# Antibody Fv edits against a gammaproteobacterial integrase

The target was an integrase from Gammaproteobacteria.

Target sequence: MKPLLLEIHRITNGYARKGGKDNRAQQQRRMLAFGEFCIAQGAHSLGQVGGKHVIRYYRSEPMAELSDRTREAHYYALKQLWKLAEKQGCPPKPFTAERRQLPKQNR

Starting Fv, numbered sequentially along each chain: VH: EVQLVESGAEVVKPGASVKMSCKASGYTFTDHIMHWIKQTPGQGLEWIGAIVPRYDITSYTQKFKVKATLTSDKSSSTAYMQLSSLTSEDSAVYFCARDGDNGDWSLAYWGQGTSVTVSS VL: DIVMTQSPASLTVSLGQRATISCRASKSVYRLKKHRLHWYQQRPGQPPKLLIYLASNLASGVPARFNGSGSGTDFTLNIHPVEEEDAATYYCQHSVEVPLTFGSGTKLEIK

All structures and effects on binding were computed predictions rather than measurements.

## Design 1

Light-chain Arg36→Leu removed a positive charge lying near target Arg10. The design came out ahead of the starting Fv in predicted binding and became the reference, the best design so far. Leu36 only grazed Arg10, which gained hydrogen bonds to the backbones of heavy-chain Gly103 and Asp104. Relief of charge repulsion probably outweighed lost light-chain packing against target Glu86.

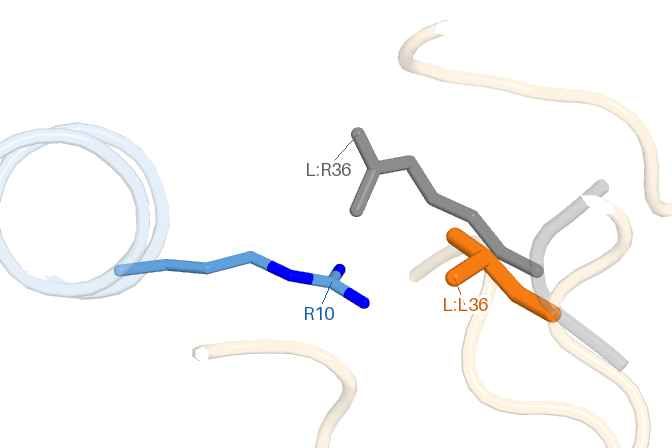
Light-chain Arg36→Leu beside target Arg10, with the old side chain gray, the new one orange and the target blue. Only one of the repeated predictions is pictured each time, with dashes for its possible hydrogen bonds; the text counts only contacts that most of the models share.

## Design 2

Heavy-chain Gly103→Asp and Trp105→Phe replaced a glycine whose backbone bonded to target Arg10 and a ring resting against target Leu6 and Arg10. The result was a looser predicted binder than the reference. Asp103 formed a salt bridge with target Arg17 and Phe105 kept the same partners, but the heavy-chain backbone bonds to Arg10 disappeared. That loss or the smaller ring may have been responsible.

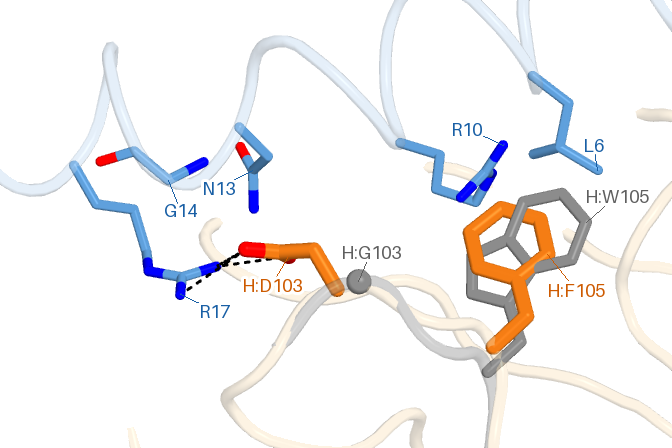
Heavy-chain Gly103→Asp and Trp105→Phe with target Leu6, Arg10 and Arg17.

## Design 3

Heavy-chain Ile33→Val and Ile57→Thr shortened side chains touching target His9 and target Leu5, Leu6 and Leu32, respectively. Heavy-chain Asp101→Glu and Asp104→Glu lengthened one residue that grazed target Arg17 and another whose backbone bonded to target Arg10. The Fv was predicted to grip far more loosely than the reference. No reliable binding arrangement emerged, although polar threonine plausibly suited the leucine patch poorly.

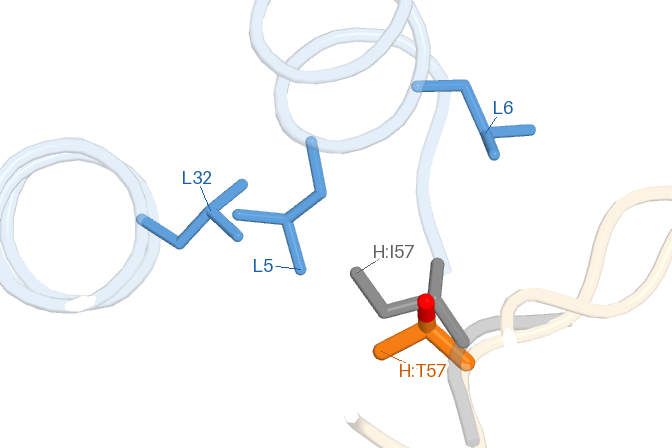
Heavy-chain Ile57→Thr with target Leu5, Leu6 and Leu32.

## Design 4

Heavy-chain Val52→Ser replaced a side chain lying against target His9. Predicted affinity fell sharply relative to the reference. The complex could not be modelled with confidence, but this isolated edit suggested that serine was too small or polar to cover the histidine ring.

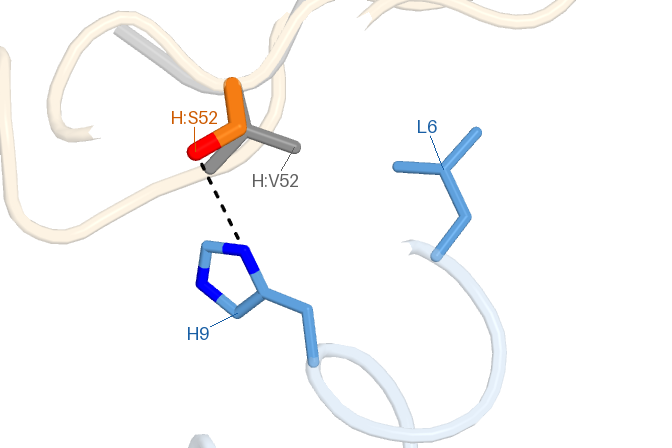
Heavy-chain Val52→Ser with target Leu6 and His9.

## Design 5

Heavy-chain His32→Arg and Tyr55→Gly accompanied light-chain Leu36→Ala and Ser95→Phe. Tyr55 had contacted target His9, Gln28, Arg29 and Leu32, hydrogen-bonding to Gln28. His32 had grazed target Arg17, while Leu36 skimmed target Arg10 and the Ser95 backbone bonded to it. The prediction put this design far behind the reference. No dependable structure resulted; losing the broad tyrosine contact was a likely, unisolated cause.

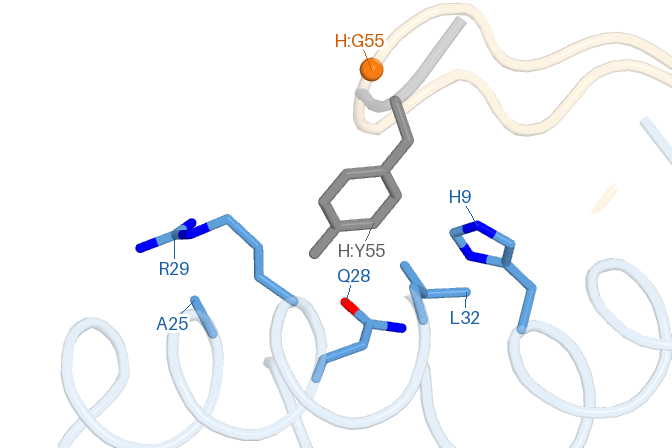
Heavy-chain Tyr55→Gly with target His9, Gln28, Arg29 and Leu32.

## Design 6

Heavy-chain Asp31→Gly, Ile33→Ser and Val52→Thr were combined with light-chain Val96→Pro. Asp31 had engaged target Asn13 and formed a salt bridge with target Arg17, Ile33 and Val52 had covered target His9, and Val96 had grazed target Arg10. This gave a much looser predicted binder than the reference. Thr52 still met His9, but Ser33 scarcely did, and the salt bridge between light-chain Arg31 and target Glu7 vanished. New contacts to Arg17 apparently could not compensate.

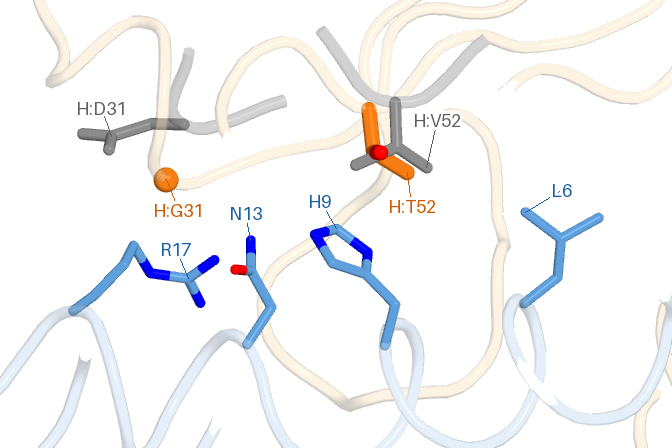
Heavy-chain Asp31→Gly and Val52→Thr with target His9, Asn13 and Arg17.

## Design 7

Light-chain Leu36→Phe enlarged a side chain that just reached target Arg10. The modelled grip was looser than that of the reference. Phe36 lay against Arg10, but heavy-chain Asp104 lost its backbone bond to that arginine, suggesting that the ring crowded a site where leucine had left room.

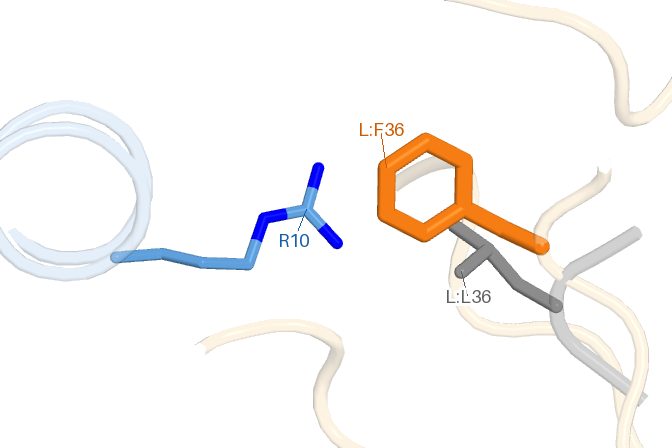
Light-chain Leu36→Phe with target Arg10.

## Design 8

Heavy-chain Asp31→Glu, Ser59→Asp and Gly103→Pro joined light-chain Ser95→Asp. Asp31 had contacted target Asn13 and Arg17, Ser59 had touched target Leu6, and the Gly103 and Ser95 backbones had bonded to target Arg10. Computed affinity dropped far below that of the reference. The Fv could not be placed reliably; a charge beside leucine and a proline-constrained loop were both possible causes.

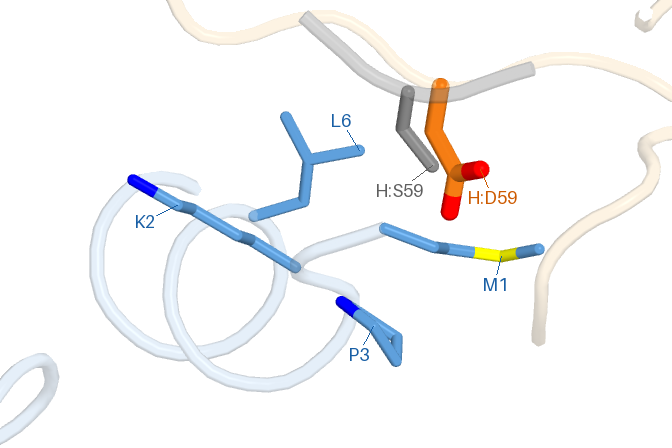
Heavy-chain Ser59→Asp with target Lys2, Pro3 and Leu6.

## Design 9

Heavy-chain Tyr55→Leu and Gly103→Asp replaced the ring spanning target His9, Gln28, Arg29 and Leu32 and the glycine bonded to target Arg10. Predicted binding came out far behind the reference. Asp103 engaged target Asn13, Gly14 and Arg17, but Leu55 retained only target Leu32, which heavy-chain Ile57 no longer reached. Leucine probably lacked the reach and hydrogen bonding needed here, although the edits were not separated.

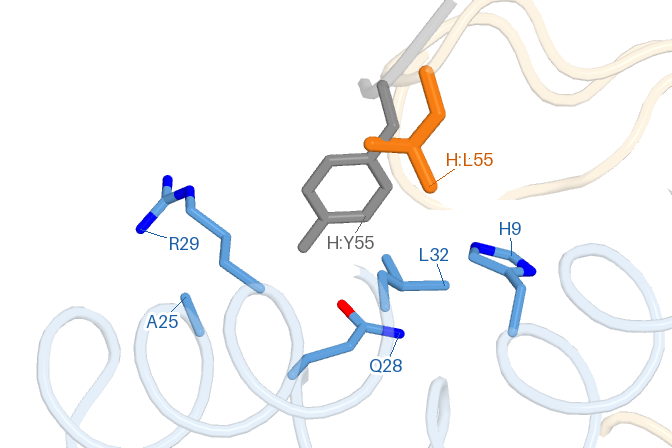
Heavy-chain Tyr55→Leu with target His9, Gln28, Arg29 and Leu32.

## Design 10

Heavy-chain Gly103→Glu added an acidic side chain where the backbone had bonded to target Arg10. The resulting binder was predicted to be about as tight as the reference and was not retained. Glu103 gained a hydrogen bond to target Asn13 and a salt bridge to target Arg17, seemingly balancing the loss of heavy-chain backbone bonds to Arg10.

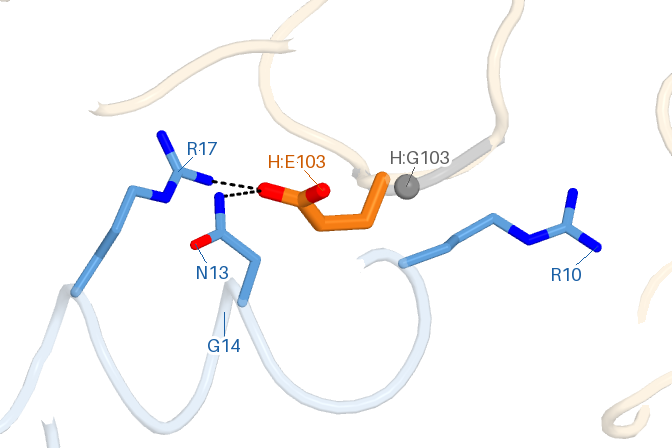
Heavy-chain Gly103→Glu with target Arg10, Asn13 and Arg17.

## Design 11

Heavy-chain Ile33→Leu and Tyr55→His changed residues touching target His9. Light-chain Arg31→His and Leu32→Arg replaced, respectively, a salt-bridge partner of target Glu7 and a contact with target Ile11. The Fv was expected to grip more loosely than the reference. Leu33 kept His9, whereas His55 lost it while retaining the tyrosine's other partners. His31 hardly reached Glu7, and Arg32 met target Ala85. Reduced coverage of His9 may have contributed.

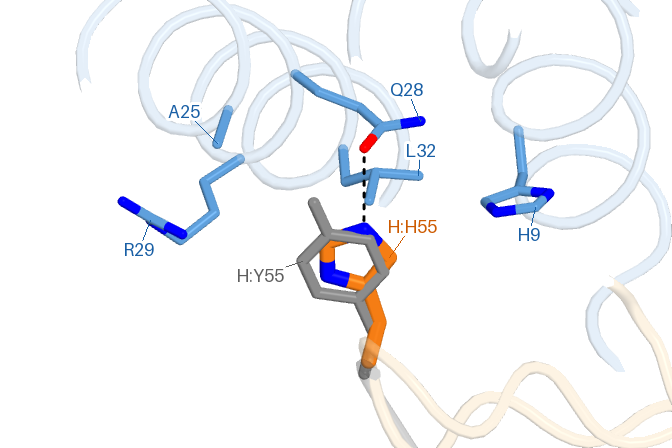
Heavy-chain Tyr55→His with target His9, Gln28, Arg29 and Leu32.

## Design 12

Heavy-chain Val52→Ile, Ile57→Arg and Ser59→Gly altered the surface facing target His9, Leu5, Leu6 and Leu32, while light-chain Ser95→Thr changed a backbone partner of target Arg10. Predicted affinity decreased steeply from the reference. No trustworthy complex was obtained, but placing arginine against the hydrophobic leucine patch was a plausible liability.

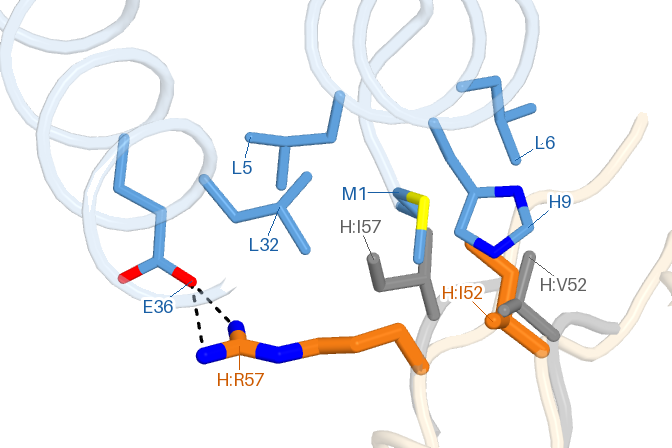
Heavy-chain Ile57→Arg and Val52→Ile with target Leu5, Leu6, His9 and Leu32.

## Design 13

Heavy-chain His32→Leu replaced a marginal contact with target Arg17. Light-chain Arg31→Gly removed a charge paired with target Glu7 but also close to target Arg10. The design came out ahead in predicted binding and became the reference. Heavy-chain Leu32 remained peripheral and Gly31 made no lasting contact, but light-chain Leu32 now met Arg10 and light-chain Lys33 formed a salt bridge with target Glu86. Loop rearrangement and reduced repulsion may have repaid the lost Glu7 pairing, although neither edit was tested alone.

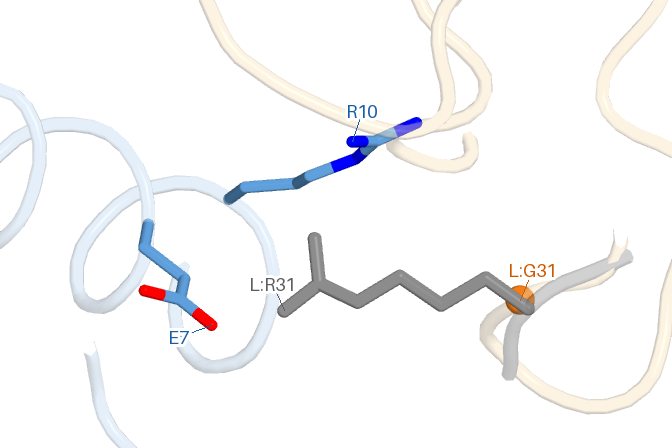
Light-chain Arg31→Gly with target Glu7 and Arg10.

## Design 14

Heavy-chain Ile33→Thr, Gly103→Asp and Leu107→Met accompanied light-chain Gly31→Tyr. In the reference, Ile33 touched target Leu6 and the Gly103 backbone bonded to target Arg10; the others had no persistent contact. The result was a tighter predicted binder and became the reference. Tyr31 hydrogen-bonded to target Glu7 and lay across target Arg10 and Ile11. Asp103 touched Arg10, hydrogen-bonded to target Asn13 and formed a salt bridge with target Arg17. Thr33 and Met107 made little or no contact. Tyr31 and Asp103 thus seemed the likeliest contributors, though Asp103 had also appeared in designs with weaker predicted binding.

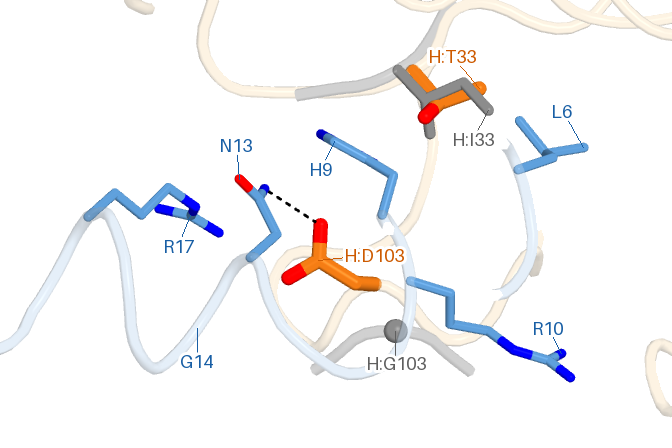
Heavy-chain Gly103→Asp and Ile33→Thr with target Leu6, Arg10, Asn13 and Arg17.

## Design 15

Light-chain Tyr31→Arg restored the starting residue in place of the ring contacting target Glu7, Arg10 and Ile11. The modelled grip was about as tight as that of the reference, which was kept. Arg31 regained its salt bridge to Glu7, perhaps offsetting lost packing and renewed repulsion from Arg10. Tyrosine was therefore not uniquely suited to this position.

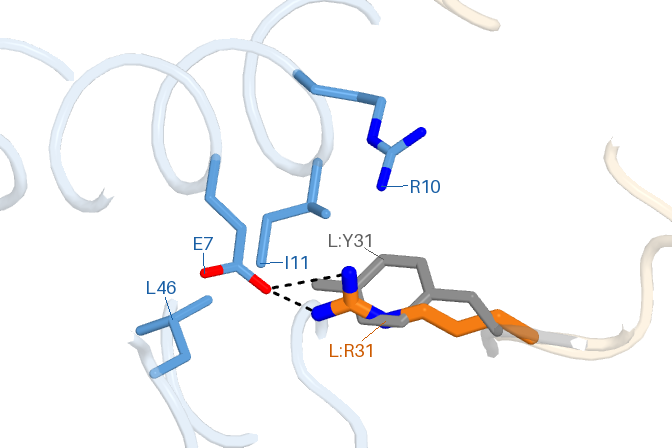
Light-chain Tyr31→Arg with target Glu7, Arg10 and Ile11.

## Design 16

Light-chain Val98→Leu extended a side chain resting on target Pro3. Predicted affinity roughly matched the reference, and the edit was not carried forward. Leu98 also reached target Leu6, but light-chain Tyr31 lost target Ile11, suggesting an even trade.

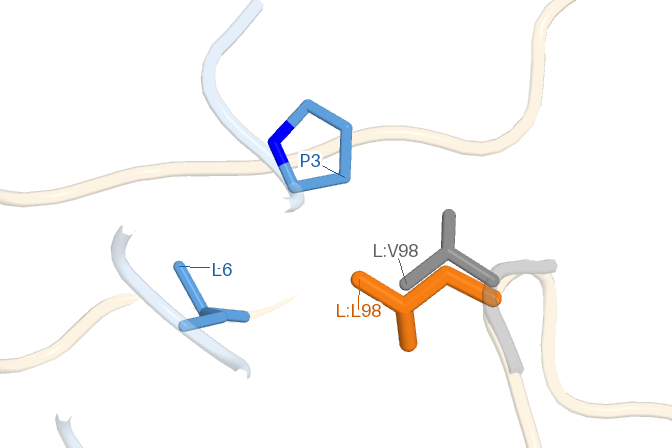
Light-chain Val98→Leu with target Pro3 and Leu6.

## Design 17

Heavy-chain Asp31→Tyr changed a residue contacting target Asn13 and Arg17, and heavy-chain Val52→Gln changed one against target His9. The prediction placed this design behind the reference. Both positions kept their partners and Gln52 added a hydrogen bond to His9, so the contacts did not explain the decline.

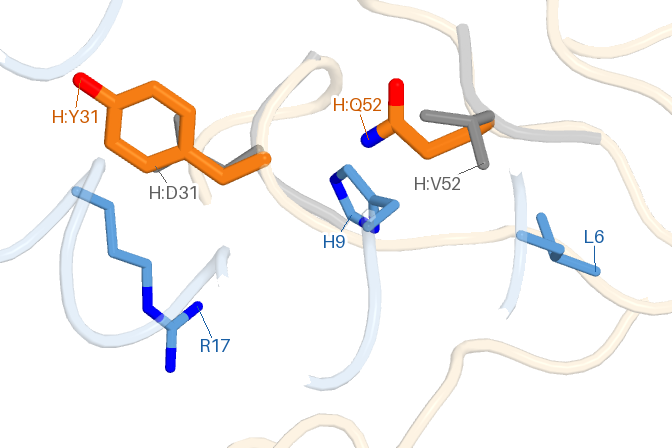
Heavy-chain Asp31→Tyr and Val52→Gln with target Leu6, His9 and Arg17.

## Final design and target preferences

Design 14 was the best overall, with a confidently modelled interface and far better predicted binding than the starting Fv. It carried heavy-chain His32→Leu, Ile33→Thr, Gly103→Asp and Leu107→Met, and light-chain Arg31→Tyr and Arg36→Leu.

Final sequence: VH: EVQLVESGAEVVKPGASVKMSCKASGYTFTDLTMHWIKQTPGQGLEWIGAIVPRYDITSYTQKFKVKATLTSDKSSSTAYMQLSSLTSEDSAVYFCARDGDNDDWSMAYWGQGTSVTVSS VL: DIVMTQSPASLTVSLGQRATISCRASKSVYYLKKHLLHWYQQRPGQPPKLLIYLASNLASGVPARFNGSGSGTDFTLNIHPVEEEDAATYYCQHSVEVPLTFGSGTKLEIK

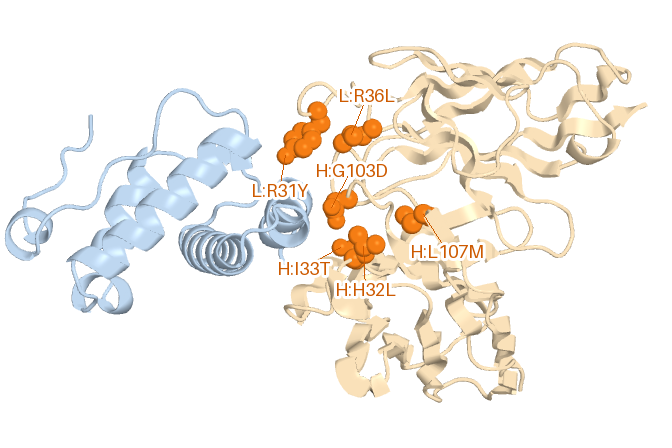
The final complex, with the target pale blue, the binder pale orange and side chains differing from the start as orange spheres.

In the heavy chain, the predictions favored preserving hydrophobic and aromatic contacts: Val52 against target His9, Tyr55 across target His9, Gln28, Arg29 and Leu32, Ile57 on the target's leucine patch, and Trp105 over target Leu6, Glu7 and Arg10. Every design altering any of these fell behind, although only Val52 was edited alone. Acidic heavy-chain residues at 31 and 103 fitted beside target Asn13 and Arg17, but adding glutamate at 103 brought no gain by itself.

In the light chain, the predictions favored an uncharged, medium-sized leucine at 36 beside target Arg10, with the Ser95 backbone bond to that arginine preserved. Position 31 accepted tyrosine or arginine facing target Glu7, and position 98 accepted valine or leucine against target Pro3. The predictions argued against positive charge or a bulky ring at light-chain 36, smaller residues at heavy-chain 55, and polar or charged replacements at heavy-chain 52 and 57.